Biochemist: Which surface of the target, peptide deformylase from Actinomycetes, does this 70-residue minibinder cover?

The target sequence is: MAKRKTKRSPKPAPIRQYGDPVLRTKADPVTMFDDALAQTVELMFASMYEARGVGLAANQIGLSHSLFVMDCEGVVAVVANPRVTDLSEETAIGPEGCLSVSGHNYPTSRAVRATVVGQDQTGAPIEITGEGEVARCLQHETDHLNGKVYLDRLSGEVRRQARQEVETV

The starting binder is: MEEEEFENSIEVTVRDGDDETIYRFYISPDKILVITRVRGTTIRFNHNPAQLARYLKFLKREMKRKGLIR

Computed backbone of the complex, before any changes:
Amino acid sequence: MAKRKTKRSPKPAPIRQYGDPVLRTKADPVTMFDDALAQTVELMFASMYEARGVGLAANQIGLSHSLFVMDCEGVVAVVANPRVTDLSEETAIGPEGCLSVSGHNYPTSRAVRATVVGQDQTGAPIEITGEGEVARCLQHETDHLNGKVYLDRLSGEVRRQARQEVETV
Amino acid sequence: MEEEEFENSIEVTVRDGDDETIYRFYISPDKILVITRVRGTTIRFNHNPAQLARYLKFLKREMKRKGLIR
């Protein structure tokens, strides 16, 4: 029986939550820029939008690819193998939350301008220089792929409070 | 500047209310530099023609998802 193939958005994946070991594991480089990667990108966007996020790293849905997606302040992008190559000396403290730290938001210091380089899903070199919320997102998502969460960027009393409220044991 | 290596360019502006995205394509037979500006953010891509074709397919899908095209 022949079926008509309809291209549909993939079913969103659950967002892994703080405490899951996958969030502490450095992601593996993307080496194949093929249709399978394109399908992973579609899954990541679907998962990000379902969770109402502006950025998502692959390990947040249990994948070990060095890959993030974003839709932040009008910037829609896919970055494989991201590396931060420039950060402004100027920083700003602003509210920051994470799909993997559900229900929490803490004042977090980030560079106000950031440059990330890597590849897009076709393997082409990409460079993104963003400011403000875009810069925050670029730094946040790249951290995930290095096994870091934004709570690691907190200091002083805010960090102590966050550990107490999020980690519970 | 890398842009100066190219003889041909095309600019496309996509508007959604007060938001606009500017795409500039610098074109040669074997490489395409794409510079995208969205508010204060700049994105630079270095594509060959096959990569650009795949990128444009992705971009079309995203514009449809956002309701910017049909």

Structural biologist: It covers a sheet edge and the neighbouring loops and helix. The binder's fourth strand pairs with target Pro125 to Thr129, while its helix lies across target Phe45, Val76 and Val78. All structures and effects here are predicted, and none is measured. Each mutant is compared with the parent sequence, meaning the best design so far.

Biochemist: Classify binder arginine 44 to histidine: enhancing, neutral or detrimental for affinity?

Structural biologist: Arg44, on the pairing strand, lies against target Glu127, and their backbones hydrogen-bond. The prediction is strongly detrimental. No reliable bound arrangement emerges. Histidine could make the same backbone bond, so arginine's reach and positive charge probably matter beside that glutamate.

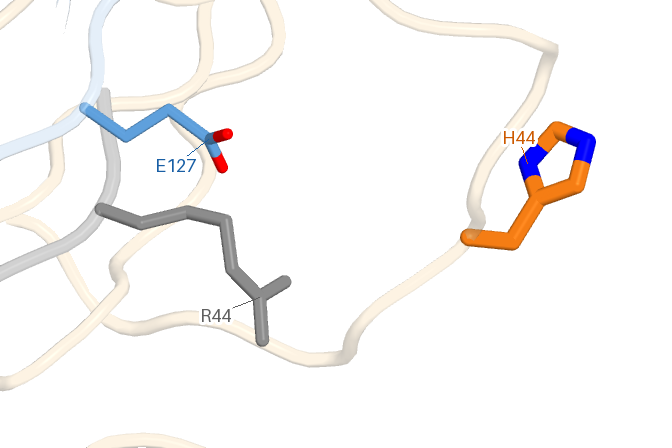
Arginine 44 to histidine is overlaid on the parent's pose near target Glu127, with the old side chain gray, the new orange and the target residue blue. Each close-up shows one of several predicted models, with close polar atoms joined by dashes; the text follows the consensus of the predictions, so the two can differ.

Biochemist: Is tyrosine 55 to glutamine expected to enhance or reduce affinity?

Structural biologist: Tyr55, in the binder's helix, only grazes target Asp120 and Thr122. Affinity is expected to fall sharply. The mutant cannot be placed with confidence. Such faint contacts don't explain that, though the ring may support the binder's own fold.

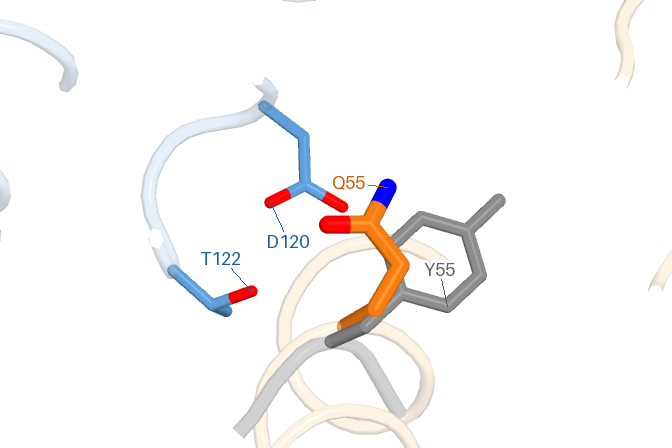
Tyrosine 55 to glutamine is shown with target Asp120 and Thr122.

Biochemist: What happens to binding with glutamate 62 to tyrosine?

Structural biologist: Glu62, also in the helix, rests on target Val76. Predicted binding gets weaker. Tyrosine keeps that contact and adds a hydrogen bond to target Asp71, so the contacts don't explain the decline; its bulk may fit poorly.

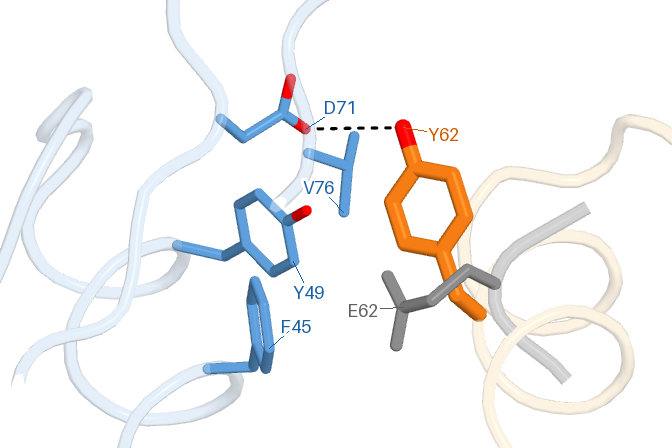
Glutamate 62 to tyrosine is shown with target Phe45, Tyr49, Asp71 and Val76.

Biochemist: Does phenylalanine 58 to serine compromise recognition of the target?

Structural biologist: Phe58 reaches from the helix to target Phe45, Val78 and Gln121. Yes, modelled recognition is severely compromised. There is no convincing complex, probably because small, polar serine cannot cover this largely hydrophobic patch.

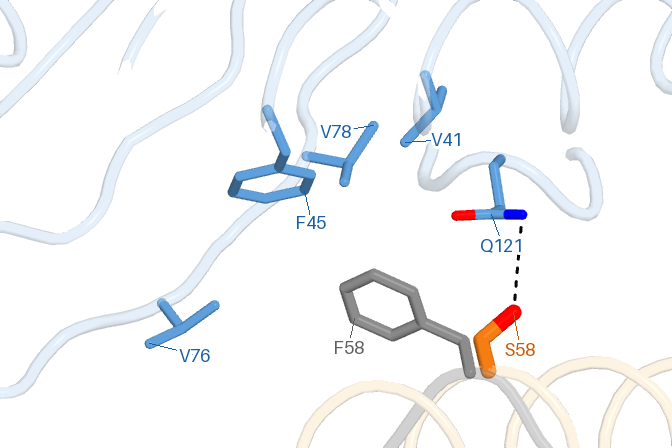
Phenylalanine 58 to serine is shown with target Val41, Phe45, Val76, Val78 and Gln121.

Biochemist: Could lysine 66 to tyrosine give a tighter hold?

Structural biologist: Lys66, late in the helix, forms a salt bridge with target Asp71. No, a much looser hold is predicted. The binder's placement becomes uncertain; a rigid, neutral ring may sit badly where a flexible, positive side chain meets an acid.

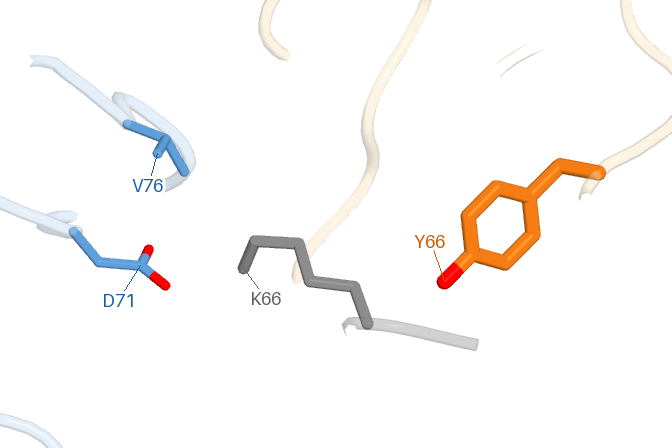
Lysine 66 to tyrosine is overlaid on the parent's pose near target Asp71 and Val76.

Biochemist: Would dropping aspartate 19 to isoleucine from the panel mean missing a better binder?

Structural biologist: Asp19, on the binder's second strand, has no consistent target contact. Yes, keep it; predicted binding is far better. Isoleucine settles against target Gly74, whose exposed backbone probably accepts a nonpolar neighbour more readily than a carboxylate. Removing negative charge near target Glu73 may also help. Ile19 joins the parent sequence.

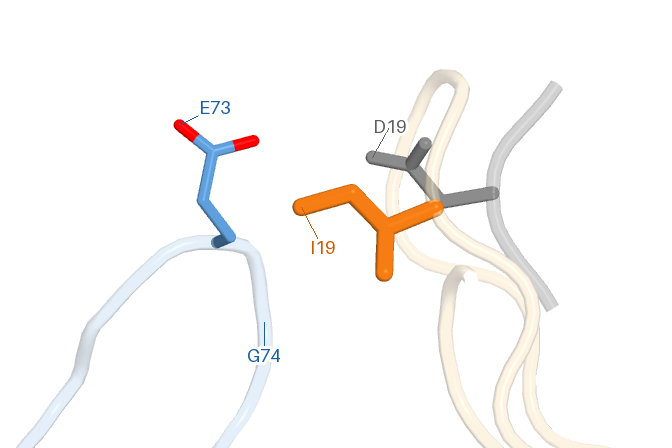
Aspartate 19 to isoleucine is shown with target Glu73 and Gly74.

Biochemist: How would you classify glutamine 51 to alanine?

Structural biologist: Gln51, in the helix, touches target Thr122 and Ala124 and hydrogen-bonds to the Thr122 backbone. The computed effect is strongly detrimental. Alanine merely brushes Thr122. Binder Arg39 gains packing against target Glu73, but binder His47 and Arg54 lose hydrogen bonds to target Asp120 and Thr122, respectively. Glutamine seems to steady a network around this target loop.

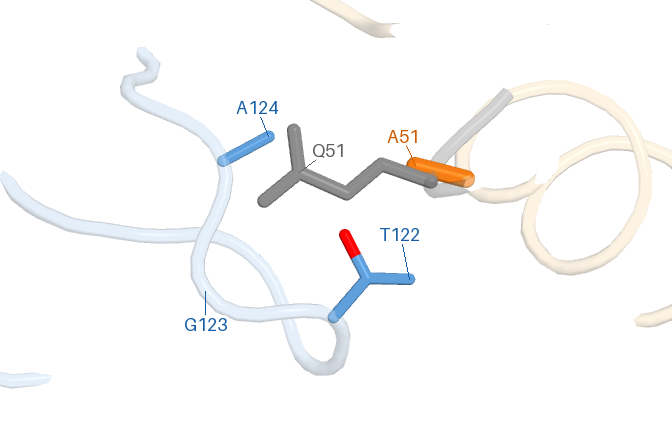
Glutamine 51 to alanine is shown with target Thr122, Gly123 and Ala124.

Biochemist: Should asparagine 46 to glutamine raise or lower affinity?

Structural biologist: Asn46, on the pairing strand, leans on target Pro125, and their backbones hydrogen-bond. It is expected to do neither. Glutamine loses the packing but preserves the backbone bond, which is probably the more important contact.

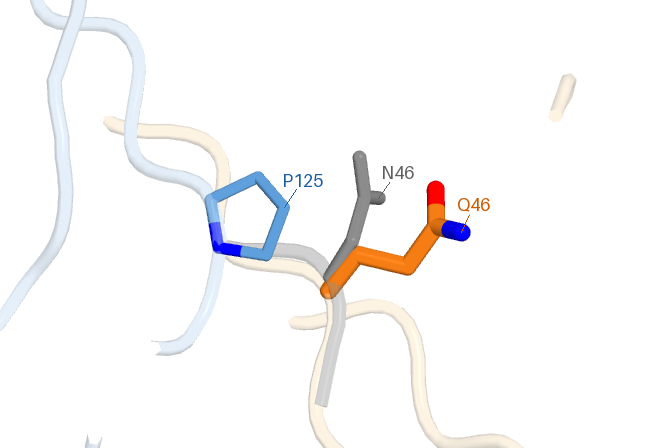
Asparagine 46 to glutamine is shown with target Pro125.

Biochemist: What happens if we go with tyrosine 55 to asparagine?

Structural biologist: In this parent sequence, Tyr55 skims target Asp120, Gln121 and Thr122. Modelled binding gets much weaker. Asparagine gains a hydrogen bond to Asp120, while binder Gln51 loses its bond to the Thr122 backbone. Both amide replacements fare badly, suggesting that the ring helps position the helix.

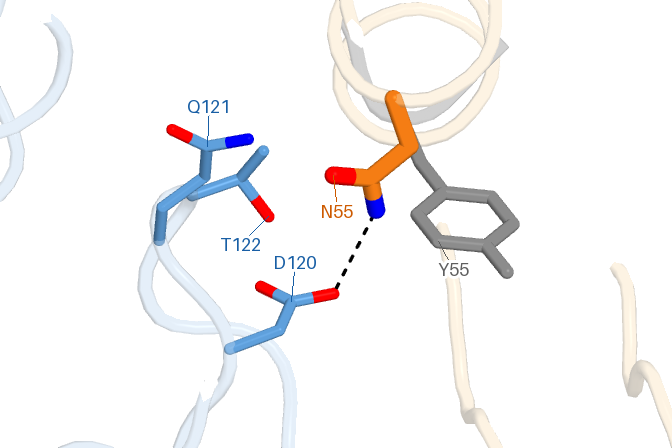
Tyrosine 55 to asparagine is shown with target Asp120, Gln121 and Thr122.

Biochemist: Does arginine 54 to glutamate compromise recognition?

Structural biologist: From the helix, Arg54 hydrogen-bonds to the backbones of target Phe33 and Thr122 and lies against the latter. Yes, recognition is predicted to suffer badly. Glutamate retains only the packing. It cannot donate hydrogen bonds to backbone carbonyls, and its negative charge is probably unwelcome beside them.

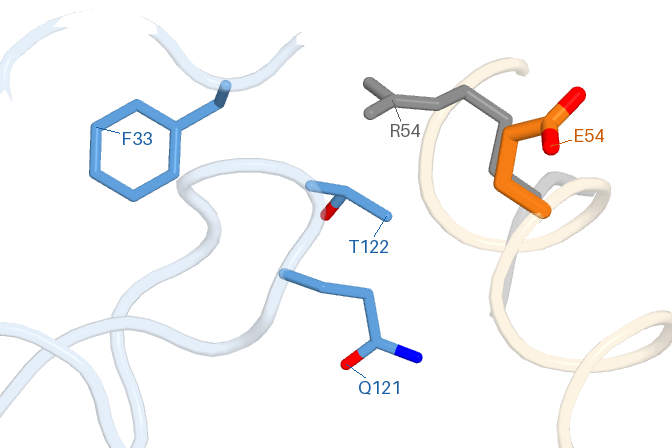
Arginine 54 to glutamate is shown with target Phe33, Gln121 and Thr122.

Biochemist: Could glutamate 62 to valine tighten the hold?

Structural biologist: Glu62 now makes only glancing contact with target Phe45, Tyr49 and Val76. No, the computed hold stays similar. Valine nestles against Val76, so this position seems to tolerate a compact side chain better than tyrosine. The parent sequence keeps glutamate.

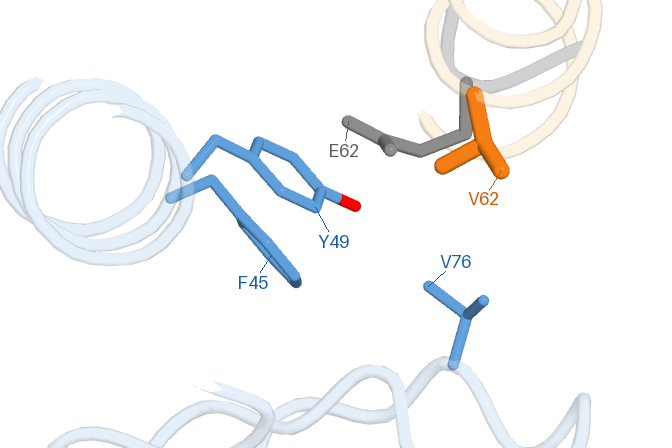
Glutamate 62 to valine is shown with target Phe45, Tyr49 and Val76.

Biochemist: Would dropping arginine 39 to tyrosine mean missing a better binder?

Structural biologist: Arg39, in a binder loop, forms a salt bridge with target Glu73. No, drop it; predicted binding declines steeply. Tyrosine hardly reaches Glu73, and beyond losing the charge pair, its ring may be awkward in this loop.

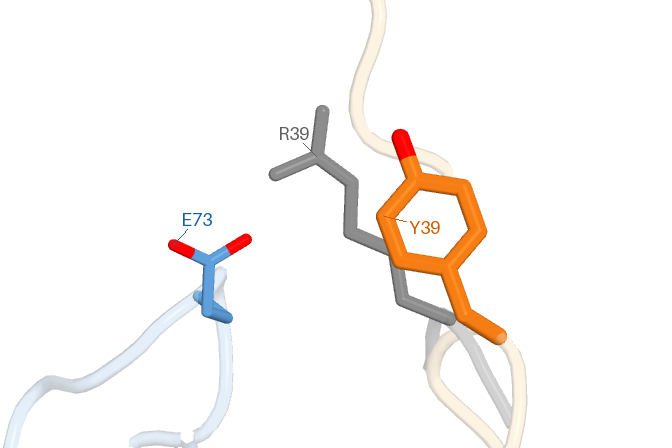
Arginine 39 to tyrosine is shown with target Glu73.

Biochemist: Classify the binder's phenylalanine 45 to arginine: enhancing, neutral or detrimental?

Structural biologist: Binder Phe45, on the pairing strand, sits against target Asp120 and Ile126. The prediction is enhancing. Arginine keeps the Ile126 contact and forms a salt bridge with Asp120. Its hydrocarbon stem and charged tip probably suit this mixed surface. The parent sequence now carries Arg45 alongside Ile19.

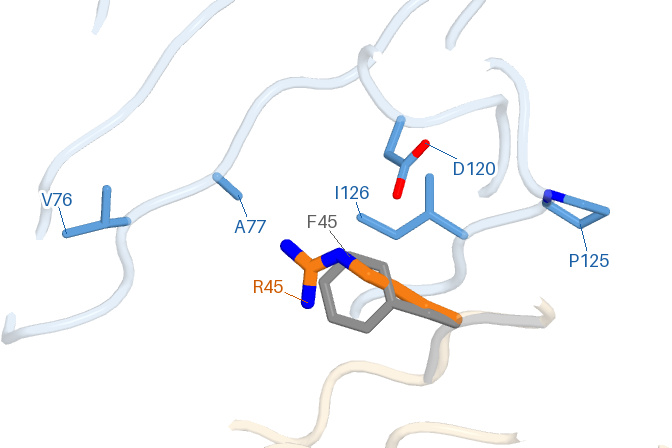
Phenylalanine 45 to arginine is shown with target Val76, Ala77, Asp120, Pro125 and Ile126.

Biochemist: Is arginine 39 to aspartate expected to enhance or reduce affinity?

Structural biologist: Arg39 still pairs with target Glu73. A large reduction is expected. Aspartate finds no lasting contact, and the binder shifts. Binder Arg45 loses its salt bridge to target Asp120, Asn46 its packing against target Pro125, and Gln51 its bond to target Thr122. Repulsion from Glu73 plausibly drives the shift.

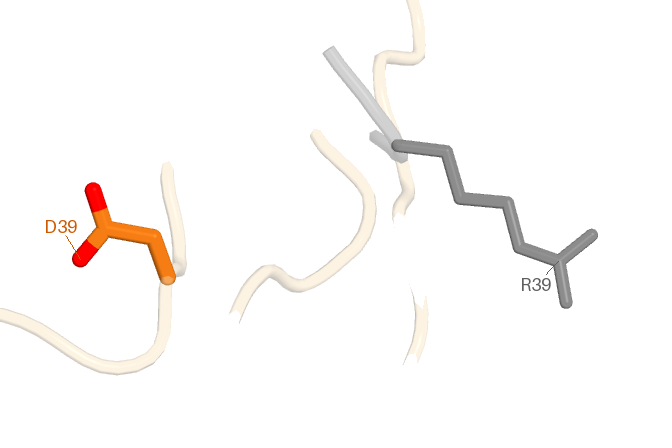
Arginine 39 to aspartate is shown with the parent binder overlaid on the mutant's pose.

Biochemist: And what happens with arginine 39 to methionine?

Structural biologist: The starting contact is the same salt bridge. Predicted binding is roughly unchanged. Methionine just grazes target Glu73, binder Phe58 trades target Gln121 for Val76, and binder Lys66 loses its bridge to target Asp71. The Glu73 bridge therefore looks dispensable if the side chain stays long and flexible.

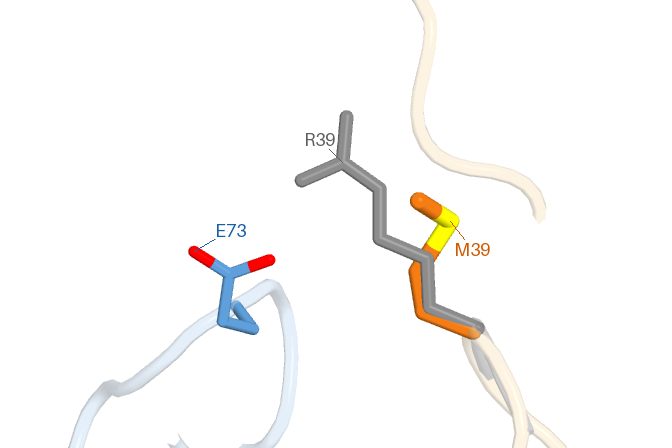
Arginine 39 to methionine is shown with target Glu73.

Biochemist: Does alanine 50 to glutamate compromise recognition?

Structural biologist: Ala50, in the helix, has no stable target contact. No, modelled recognition is essentially unaffected. Glutamate makes none either, and presumably faces solvent.

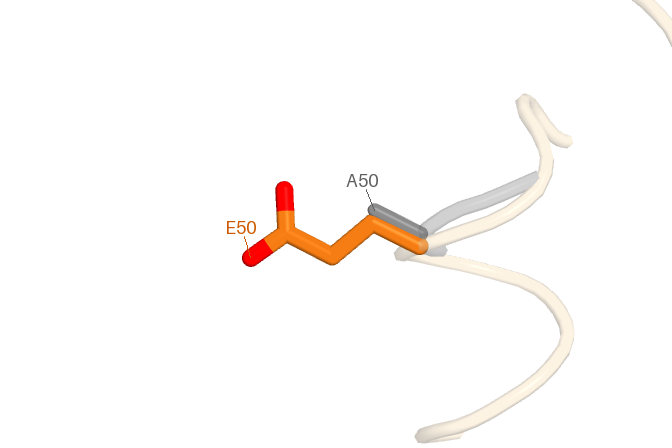
Alanine 50 to glutamate is shown with no target residue close enough to draw.

Biochemist: Could arginine 54 to asparagine give a tighter hold?

Structural biologist: Arg54 still bonds to the backbones of target Phe33 and Thr122. No, the predicted hold stays similar. Asparagine loses both bonds and only brushes Thr122; binder Phe58 gains contact with target Val76, and binder Lys66 loses its salt bridge. Glutamate's penalty here therefore probably reflects its charge more than the missing bonds.

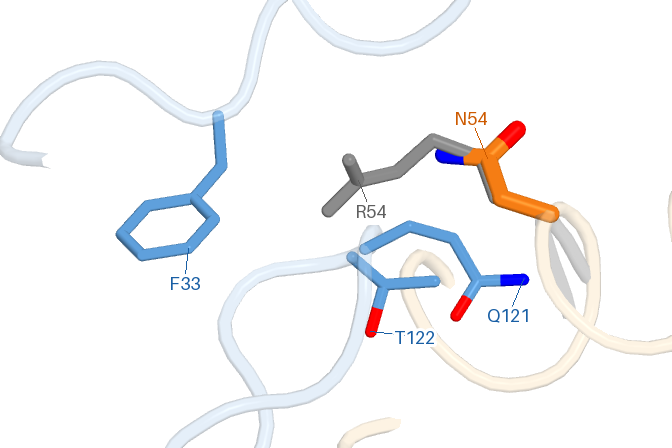
Arginine 54 to asparagine is shown with target Phe33, Gln121 and Thr122.

Biochemist: Which design ranks best overall?

Structural biologist: The one with two substitutions, aspartate 19 to isoleucine and phenylalanine 45 to arginine. It is predicted to bind far better than the start, with a confidently modelled interface.

Its sequence is: MEEEEFENSIEVTVRDGDIETIYRFYISPDKILVITRVRGTTIRRNHNPAQLARYLKFLKREMKRKGLIR

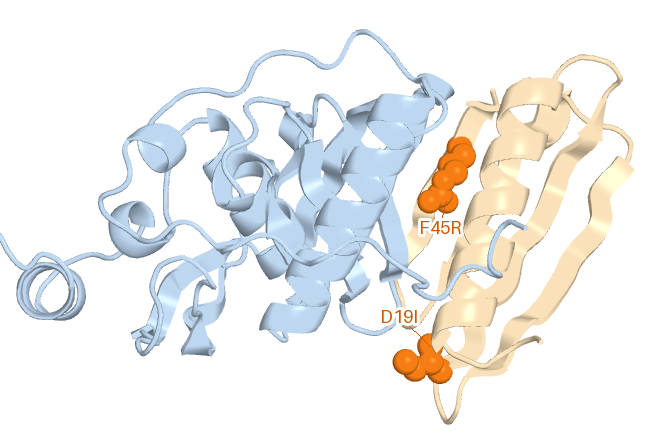
The whole final complex shows the target in pale blue and the binder in pale orange, with binder Ile19 and Arg45 as orange spheres.

Biochemist: So what does this target want from a binder?

Structural biologist: The predictions favor a strand paired with the target's sheet edge through the backbones of binder residues 42, 44 and 46, with arginines at 44 and 45 meeting target Glu127 and Asp120. Nearby, they favor nonpolar Ile19 against target Gly74. On the binder's helix, they favor aromatic Phe58 over the hydrophobic patch, Gln51 hydrogen-bonding to target Thr122, and Tyr55 despite its light contact.

Binder position 39 accepts flexible arginine or methionine, 54 accepts arginine or asparagine, and 62 accepts glutamate or valine, while 46 and 50 tolerate their substitutions. The predictions argue against acids at 19, 39 and 54, tyrosine at 39, 62 and 66, and smaller side chains at 44, 51, 55 and 58. Overall, they favor covering the target's nonpolar spots while keeping negative charge away from its acidic loop and backbone carbonyls.